# Side-chain changes in a minibinder against an MmyB-like ligand-binding domain

The target was an MmyB-like transcription regulator ligand binding domain-containing protein, possibly a single domain of it.

Target sequence: MTSPDNEFLRSDRAGLEPSSAGLSVHPALRQLLDAFPRAAAFVLGPALDVLAANRIADALLAPFGDERSLPRILFTHPAARAVFVEWPFVVSATVHALRLNADRFPSEPTIAAVVAELSAGSAEFRSLWADAPASGLGRPYKVFAHPRVGRVELTYQTFGVEDAPGQQLLVGTAESLASQDAIDQLAALARA

Starting minibinder, 63 residues: MKPGKYTPKEAYLAAFAEFLKARGESEEERRELTEELGSILSARALERIARILGLEPYMKERR

A model of the two together, with the target as the first chain:
């Protein structure tokens, strides 16, 4: 009977926060995020919260204020249905990825916390969660209808983080002139 | 790296170091950052990221 190393699944904190404040992003990875001048880049934790983001990604997420939990945004933020263009697909893919991470990291308190909160507050989350297959995130965060720059269509890639199982680096780039224009406008709005 | 094969990871880390030098990072900061990136990202991840960043001019794969 062999267990994987689950040190990051420990909870040392009284009163868990909705974000993964006890999880850290490697400083080298934070610096890499800043190296993408024309891409939206961010690191997701195992509860699919944004642990770190470059200024373009922050500007992309600005409609949601200080909230950085993607599951919480999707189910509770009033702007979510307008900003995430294919909201029903995005919500379903996010719930499936959360199920996968819950299976892989069963002692992770940030996952348990977001699942408990959304189960208590959303019948739609309860319904999706009950039937959710465990599957990887895929590419659900591709298309945004941003209130400041309009439609932003990203092609993005995800990368595992070797030292922090459950973390993912996402890097989204535009391949159309219109989306590149929108990304450049987001970069200007963020004013590093 | 001609005596013994140049690894793909080493090629991409060298490109990142040159990229950081162009951004004004000190030699010590560049060394620390590239060593740490090598420990947290796979060679395949570094390759794909290098393509996103357009680092082909800094890479030795054109040999």
């Amino acid at each position: 009977m062999t267990s994987p190393d689950n040190e990051f699944l420990r909870s040392d904190r009284a009163g868990l926060e909705p974000s993964s404040a006890g999880l850290s992003v490697h400083p080298a990875l934070r610096q890499l995020l800043d190296a993408f001048p024309r891409a939206a880049a961010f690191v997701l934790g195992p509860a699919l919260d944004v642990l770190a983001a470059n200024r373009i990604a922050d500007a992309l997420l600005a409609p949601f204020g200080d909230e950085r939990s993607l599951p919480r945004i999707l189910f509770t933020h009033p702007a979510a249905r307008a900003v995430f263009v294919e909201w029903p697909f995005v919500v379903s893919a996010t719930v499936h990825a959360l199920r996968l991470n819950a299976d892989r990291f069963p002692s992770e308190p940030t996952i348990a916390a977001v699942v408990a909160e959304l189960s208590a507050g959303s019948a739609e989350f309860r319904s999706l969660w009950a039937d959710a297959p465990a599957s990887g995130l895929g590419r659900p965060y591709k298309v945004f209808a941003h209130p400041r720059v309009g439609r932003v269509e990203l092609t993005y890639q995800t990368f595992g983080v070797e030292d922090a199982p459950g973390q993912q680096l996402l890097v989204g780039t535009a391949e159309s002139l219109a989306s590149q224009d929108a990304i450049d406008q987001l970069a200007a709005l963020a004013r590093a | 790296m001609k005596p013994g094969k140049y690894t793909p990871k080493e090629a991409y880390l060298a490109a990142f170091a040159e990229f950081l030098k162009a951004r004004g990072e000190s030699e010590e900061e560049r060394r620390e950052l590239t060593e740490e990136l090598g420990s947290i990202l796979s060679a395949r991840a570094l390759e794909r990221i290098a393509r996103i960043l357009g680092l082909e001019p800094y890479m030795k794969e054109r040999r």

The site on the target joined a mostly helical stretch, His26 to Phe36, with strands carrying Gln157, Phe159 and Val171. An acidic loop bearing Glu162 and Asp163 bordered it. The starting binder met the helical stretch with all three helices, the loop with helix 2 and the strands with helix 3.

All structures and binding effects here were predicted by computation, and none was measured. Each variant was built on the reference, the best design up to that point, and its changes were carried forward only if it became the new reference.

## S39K + L41R

Given S39K + L41R, the variant was expected to fall far short of the starting design in binding. Binder Ser39 had grazed the target's acidic loop, and Leu41 had lightly touched target Leu32, Gly160 and Glu162. No reliable pose emerged. Positive charges might seem suited to that loop, but arginine may have been poorly accommodated beside the hydrophobic Leu32.

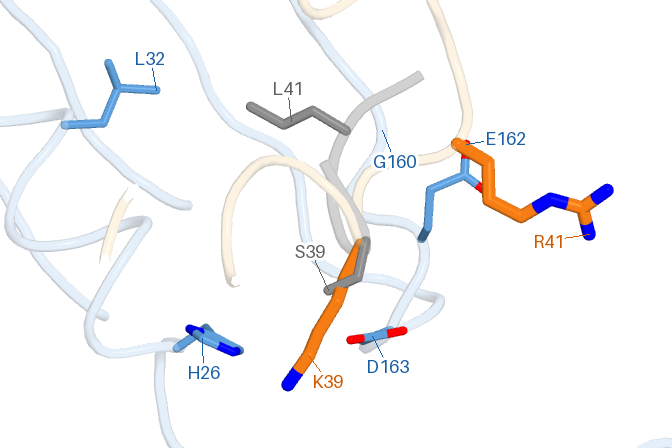
S39K + L41R overlaid on the reference pose, with old side chains gray, new ones orange and target residues, including Leu32, Glu162 and Asp163, blue. In every panel, a dashed line is a polar contact in that particular model; the text goes by what most predictions agree on, which may be fewer bonds.

## R23K + E25F + R30Q

Note on R23K + E25F + R30Q: predicted binding went up, and the variant became the reference. In binder helix 1, Arg23 had only brushed the target, whereas Lys23 made a hydrogen bond to target Gln31 and a salt bridge with Asp34. The binder's new loop residue Phe25 also lay against Gln31, while position 30 stayed out of contact. Binder Tyr12, Phe16 and Phe19 gained contacts too, suggesting a better-seated helix 1, though no single change could be credited.

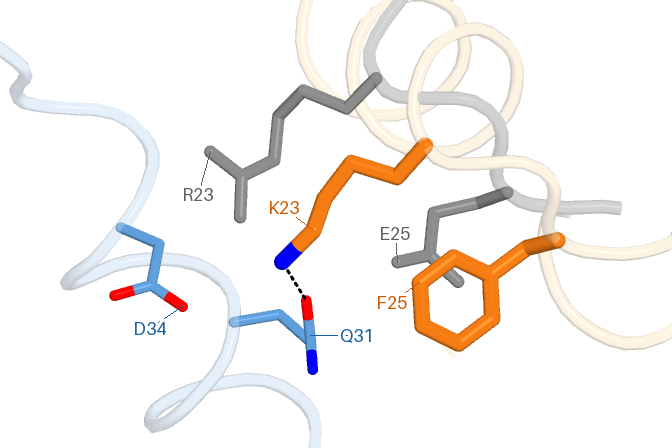
R23K + E25F beside target Gln31 and Asp34, with the old binder overlaid on the new pose.

## E36M + R48P + L53I

In terms of predicted binding, E36M + R48P + L53I was a large step backward. Binder Glu36 had rested on target His26, binder Leu53 on target Phe36, and binder Arg48 on target Phe159 while hydrogen-bonding to Gln157. The variant could not be placed with confidence. Proline within helix 3 was a likely cause, since it interrupts helical hydrogen bonding.

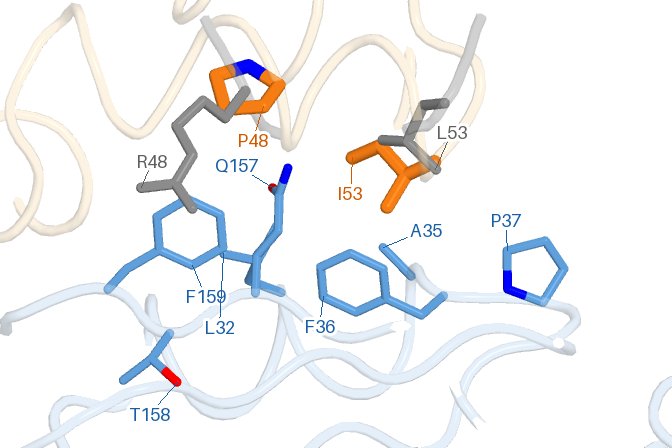
R48P + L53I near target Phe36, Gln157 and Phe159.

## F25R + S42F

Following F25R + S42F, the binder was predicted to hold the target much less tightly. Both were binder loop positions: Phe25 had covered target Gln31, and Ser42 had skimmed target Glu162. Without a dependable pose, losing the first ring could not be distinguished from adding one beside the acidic loop.

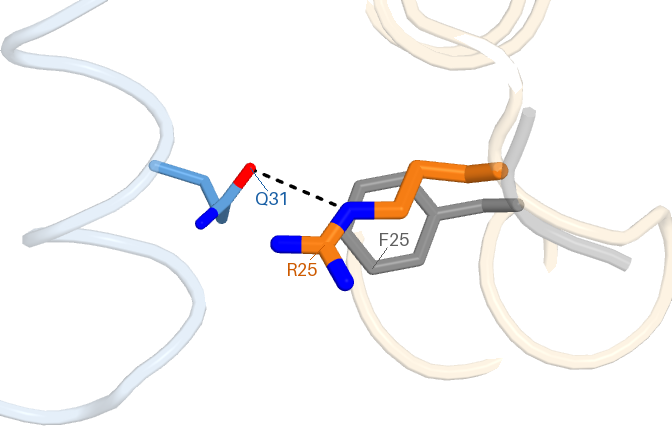
F25R beside target Gln31.

## A17K + K23R + A45S

Given A17K + K23R + A45S, the variant was expected to bind less well than the reference. Restoring binder Arg23 removed the bonds to target Gln31 and Asp34, and the recently gained helix 1 contacts disappeared. Binder position 17 made no lasting contact, and Ser45 met target Phe159 as alanine had. This pointed to position 23, where positive charge alone apparently did not suffice.

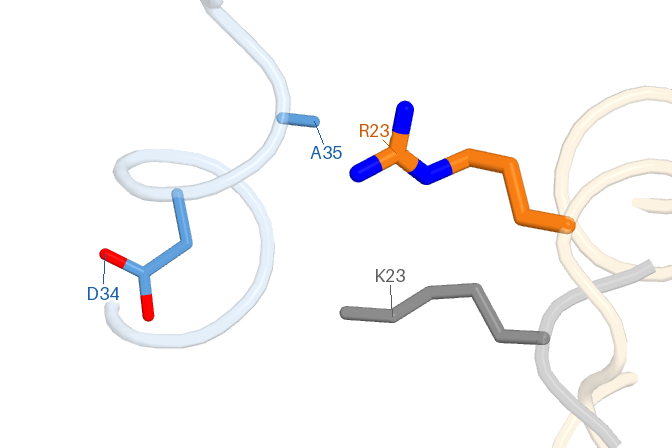
K23R near target Asp34 and Ala35, with the old binder overlaid on the new pose.

## I40E + R48M

Note on I40E + R48M: computed binding dropped sharply, leaving no trustworthy pose. Binder Ile40 had nestled against target His26, Leu29 and Asp163, with a backbone hydrogen bond to Glu162. Glutamate there was plausibly repelled by the acidic loop, while methionine could not replace binder Arg48's hydrogen bond to target Gln157.

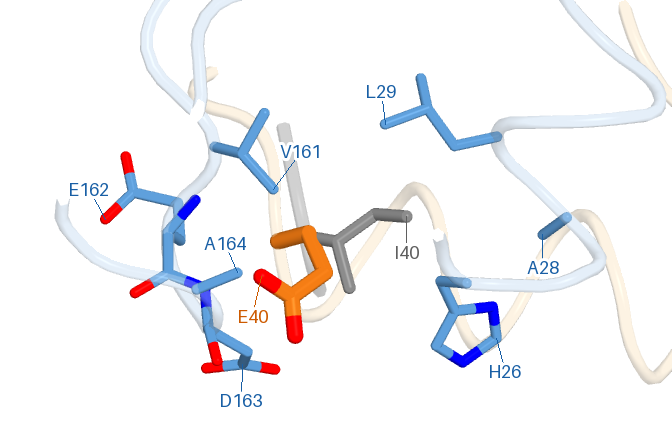
I40E overlaid on the reference pose, near target His26, Leu29, Glu162 and Asp163.

## F19H + L41F + I52T

In terms of modelled binding, F19H + L41F + I52T was a step backward. Binder His19 added a hydrogen bond to the target's Gln31 backbone, and Phe41 pressed against target Leu29, Leu32, Phe159 and Leu169, where leucine had made little contact. Binder Thr52 bonded to target Gln157 but put a hydroxyl beside the hydrophobic Phe36 and Val171. That polarity, or the bulk of Phe41, may have outweighed the added contacts.

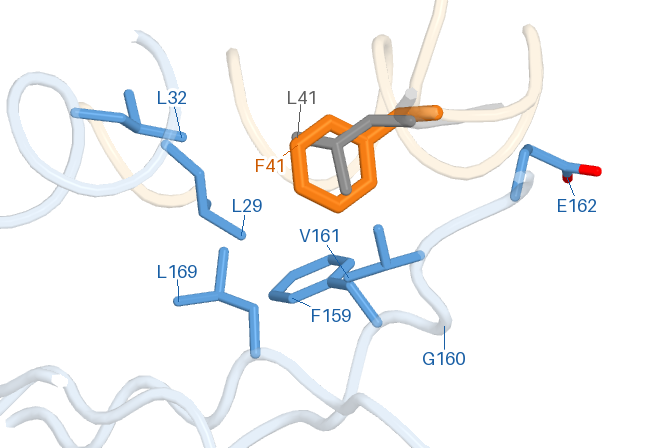
L41F among target Leu29, Leu32, Phe159 and Leu169.

## L37K + I40T + R48A

Following L37K + I40T + R48A, far weaker binding was predicted, with no settled pose. Binder Leu37 in helix 2 had covered target Ala28 and Leu32, a nonpolar patch offering lysine no countercharge. Shrinking binder Ile40 and Arg48 probably also cost packing near target Leu29 and Phe159.

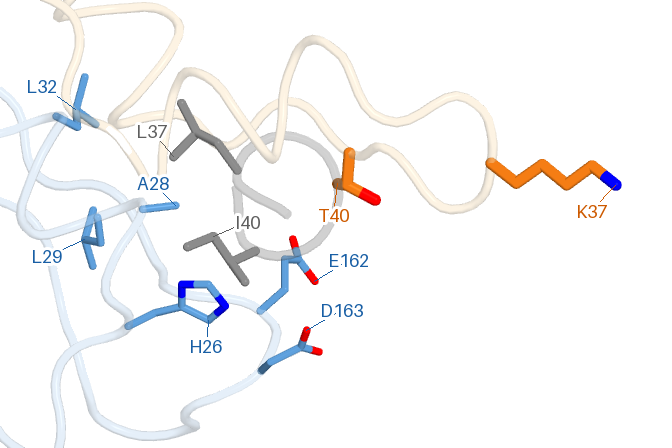
L37K + I40T overlaid on the reference pose, near target Ala28, Leu29 and Leu32.

## F19D + L37Q + I52V

Given F19D + L37Q + I52V, the variant was expected to trail the reference widely in binding. Binder Asp19 scarcely reached target Ala35, and binder Lys23 lost its salt bridge with target Asp34, perhaps disturbed by the new acid. Binder Gln37 traded nonpolar packing for a hydrogen bond to the target's Ala28 backbone, and the shorter Val52 kept target Phe36 but lost Val171.

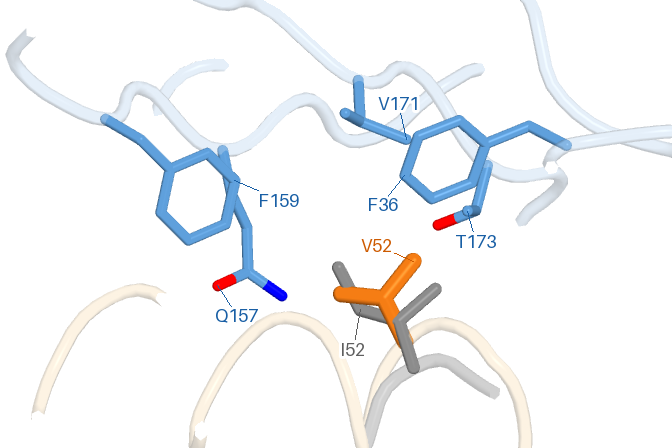
I52V near target Phe36 and Val171.

## F19A + K23N + R48K

Note on F19A + K23N + R48K: predicted binding fell steeply. The shorter binder residues Ala19 and Asn23 no longer engaged target Gln31, Asp34 or Ala35, and other helix 1 contacts went with them. Binder Lys48 still lay on target Phe159 but lacked arginine's hydrogen bond to Gln157.

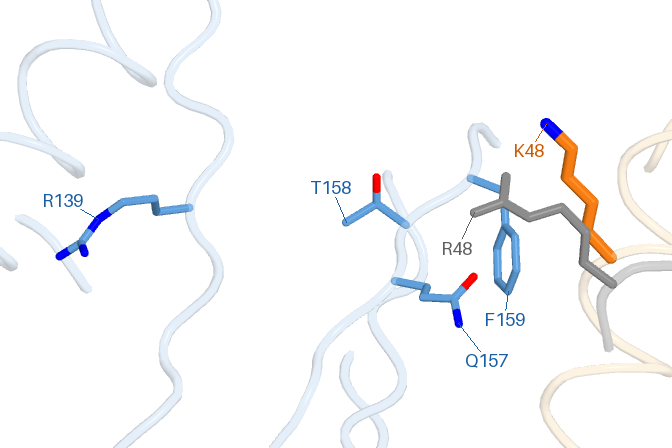
R48K near target Gln157 and Phe159.

## L37K + S39Y + I40Q

In terms of computed binding, L37K + S39Y + I40Q was a major setback, and no pose was convincing. Binder helix 2 lost both aliphatic side chains that had covered target Ala28, Leu29 and Leu32. Their polar replacements probably suited that surface poorly, although the bulky binder Tyr39 could also have contributed.

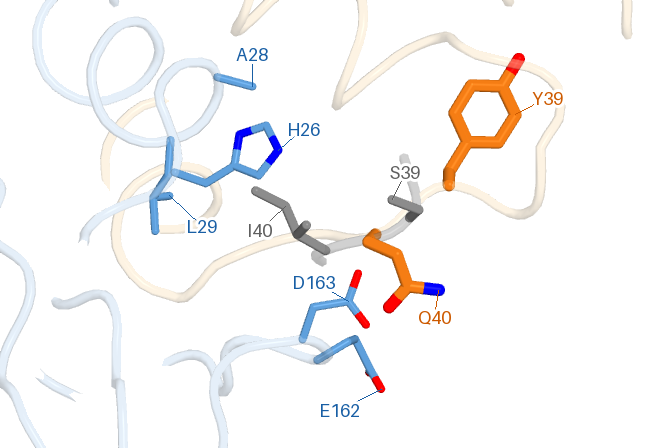
S39Y + I40Q overlaid on the reference pose, near target His26, Glu162 and Asp163.

## E36L + S39K

Following E36L + S39K, the binder was expected to bind much less tightly. Binder Leu36 lay on target His26 as glutamate had, and binder Lys39 only grazed target Glu162, forming no salt bridge. These small contact differences did not explain so large a loss.

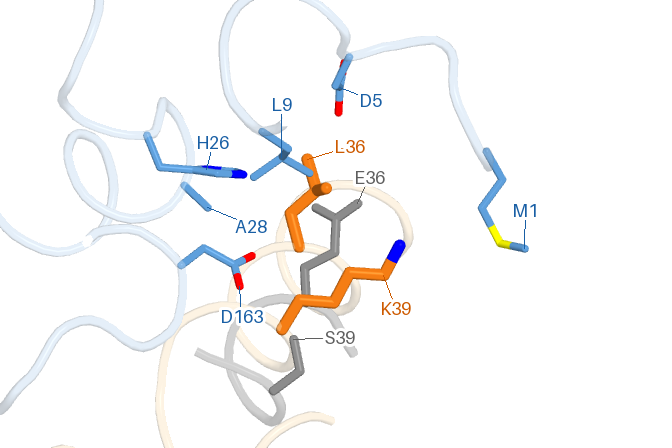
E36L + S39K near target His26 and Asp163.

## F25I + L33I + L41F

Given F25I + L33I + L41F, the variant was expected to fall short of the reference in binding. Binder Ile25 lost the contact with target Gln31, and Ile33 shifted from target Pro27 to Gln31 while keeping Ala28. Binder Phe41 again lodged near target Leu29 and Phe159, but helix 1 contacts slipped away, which may have mattered more.

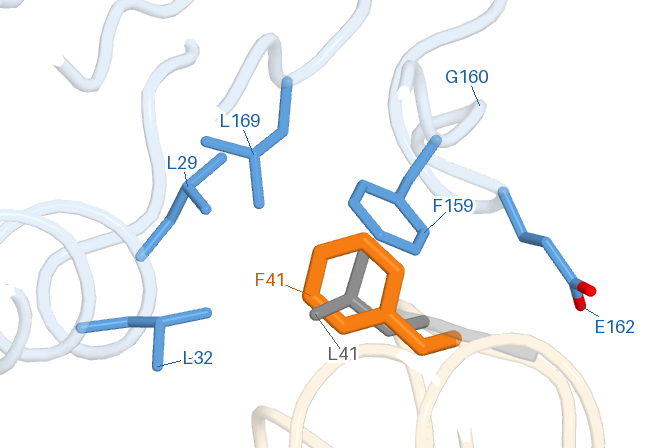
L41F beside target Leu29, Leu32, Phe159 and Leu169.

## F25L + L33M + I40K

Note on F25L + L33M + I40K: modelled binding went down. Leucine at binder position 25 also failed to hold target Gln31, which binder Met33 now touched. Binder Lys40 kept the backbone bond to target Glu162 and formed a salt bridge with Asp163, but left Leu29. The new charge pair apparently did not repay the lost packing.

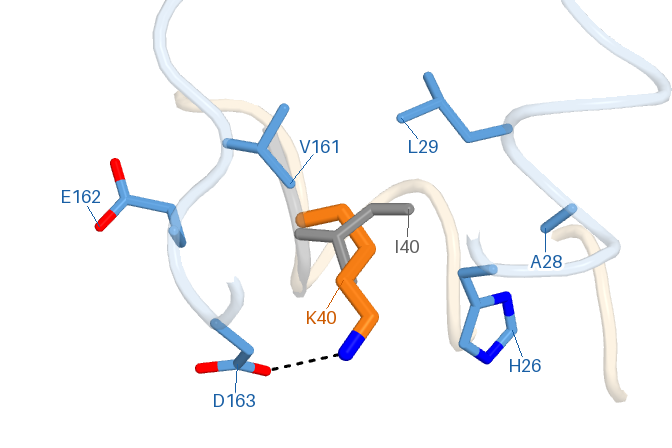
I40K near target His26, Leu29, Glu162 and Asp163.

## F19Y + I49W + I52W

In terms of predicted binding, F19Y + I49W + I52W was a long step backward. The isoleucines of binder helix 3 had fitted against target Leu32, Phe36, Phe159 and Val171. Two tryptophans probably overcrowded this patch, but with no credible pose, neither their effect nor that of binder Tyr19 could be traced.

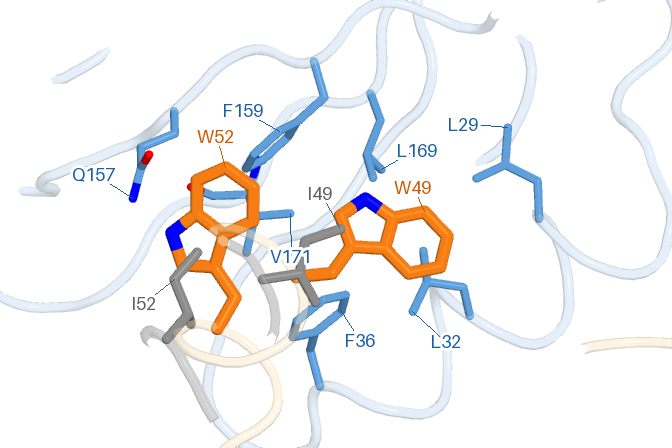
I49W + I52W overlaid on the reference pose, near target Phe36, Phe159 and Val171.

## F19H + A45S + L53M

Following F19H + A45S + L53M, the variant was predicted to bind more tightly, and it became the reference. Binder His19 kept the ring's packing against target Asp34 and Ala35 and added hydrogen bonds to Gln31's backbone and side chain. Binder Ser45 and Met53 preserved the contacts with target Phe159 and Phe36, and binder Arg48 no longer sat near the like-charged target Arg139. His19 and Ser45 had each appeared in a losing variant, so the gain could be assigned only to the combination.

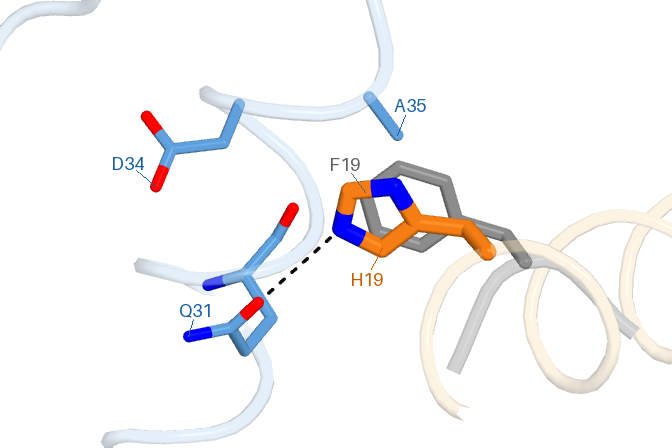
F19H beside target Gln31, Asp34 and Ala35.

## Y12L + M59F

Given Y12L + M59F, the variant was expected to surpass the reference in binding, and it took its place. Binder Leu12 gave up tyrosine's contact with target Leu32, and binder loop position 59 remained out of steady contact. Binder Met53 gained target Ala35. The contacts explained little, and an indirect effect on the binder's own packing was possible.

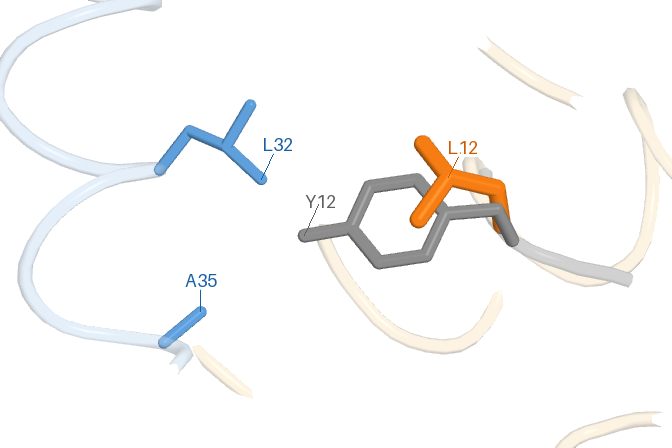
Y12L near target Leu32 and Ala35.

## L33I + S45D

Note on L33I + S45D: predicted binding went far down. Binder Ile33 again exchanged target Pro27 for Gln31, while binder Phe16 lost contacts and His19 lost its bond to the Gln31 backbone. Binder Asp45 set a charge against target Phe159. Either displacement of helix 1 or the cost of shielding that charge from water could have been responsible.

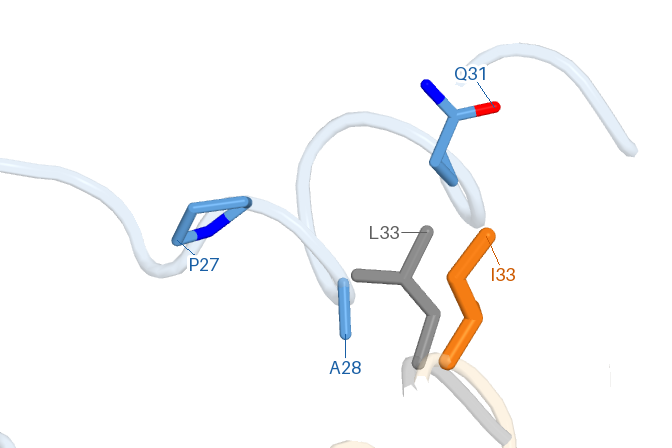
L33I near target Pro27, Ala28 and Gln31.

## Y12L + F19H + R23K + E25F + R30Q + A45S + L53M + M59F

The best design overall was the Y12L + M59F variant, which carried all these changes. It had a confidently modelled interface and was predicted to bind far better than the start.

Final sequence: MKPGKYTPKEALLAAFAEHLKAKGFSEEEQRELTEELGSILSARSLERIARIMGLEPYFKERR

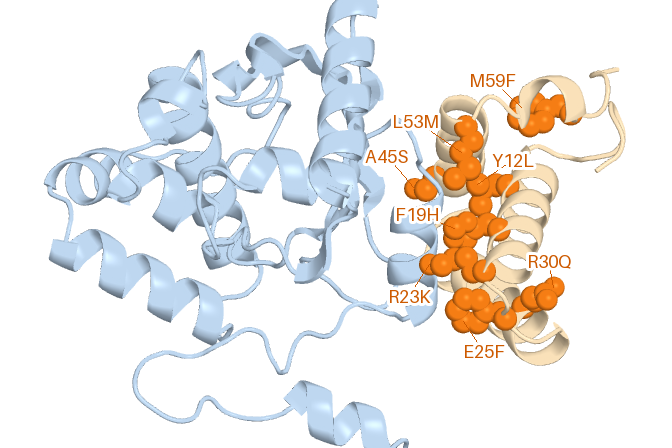
The final complex, with the target pale blue, the binder pale orange and side chains that differ from the start as orange spheres.

Along the target's Gln31 to Ala35 edge, the predictions favored rings combined with well-placed polar groups: binder Phe16, His19 and Phe25 for packing, His19 also for hydrogen bonding, and Lys23 for the salt bridge to target Asp34. In binder helix 2 they favored aliphatic Leu33, Leu37 and Ile40 against target His26 to Leu32, with Ile40's backbone bonded to target Glu162. In binder helix 3 they favored medium-sized hydrophobics at 49, 52 and 53 around target Phe36, a small uncharged residue at 45, and Arg48 spanning target Gln157 and Phe159.

Disfavored variants put polar residues at binder positions 37 or 40, lysine at 39, larger residues at 41, aspartate at 19 or 45, or proline or tryptophans in helix 3. Because changes always came in groups, each of these preferences remained an inference. Added hydrogen bonds or salt bridges did not rescue predicted binding when the existing hydrophobic packing was lost.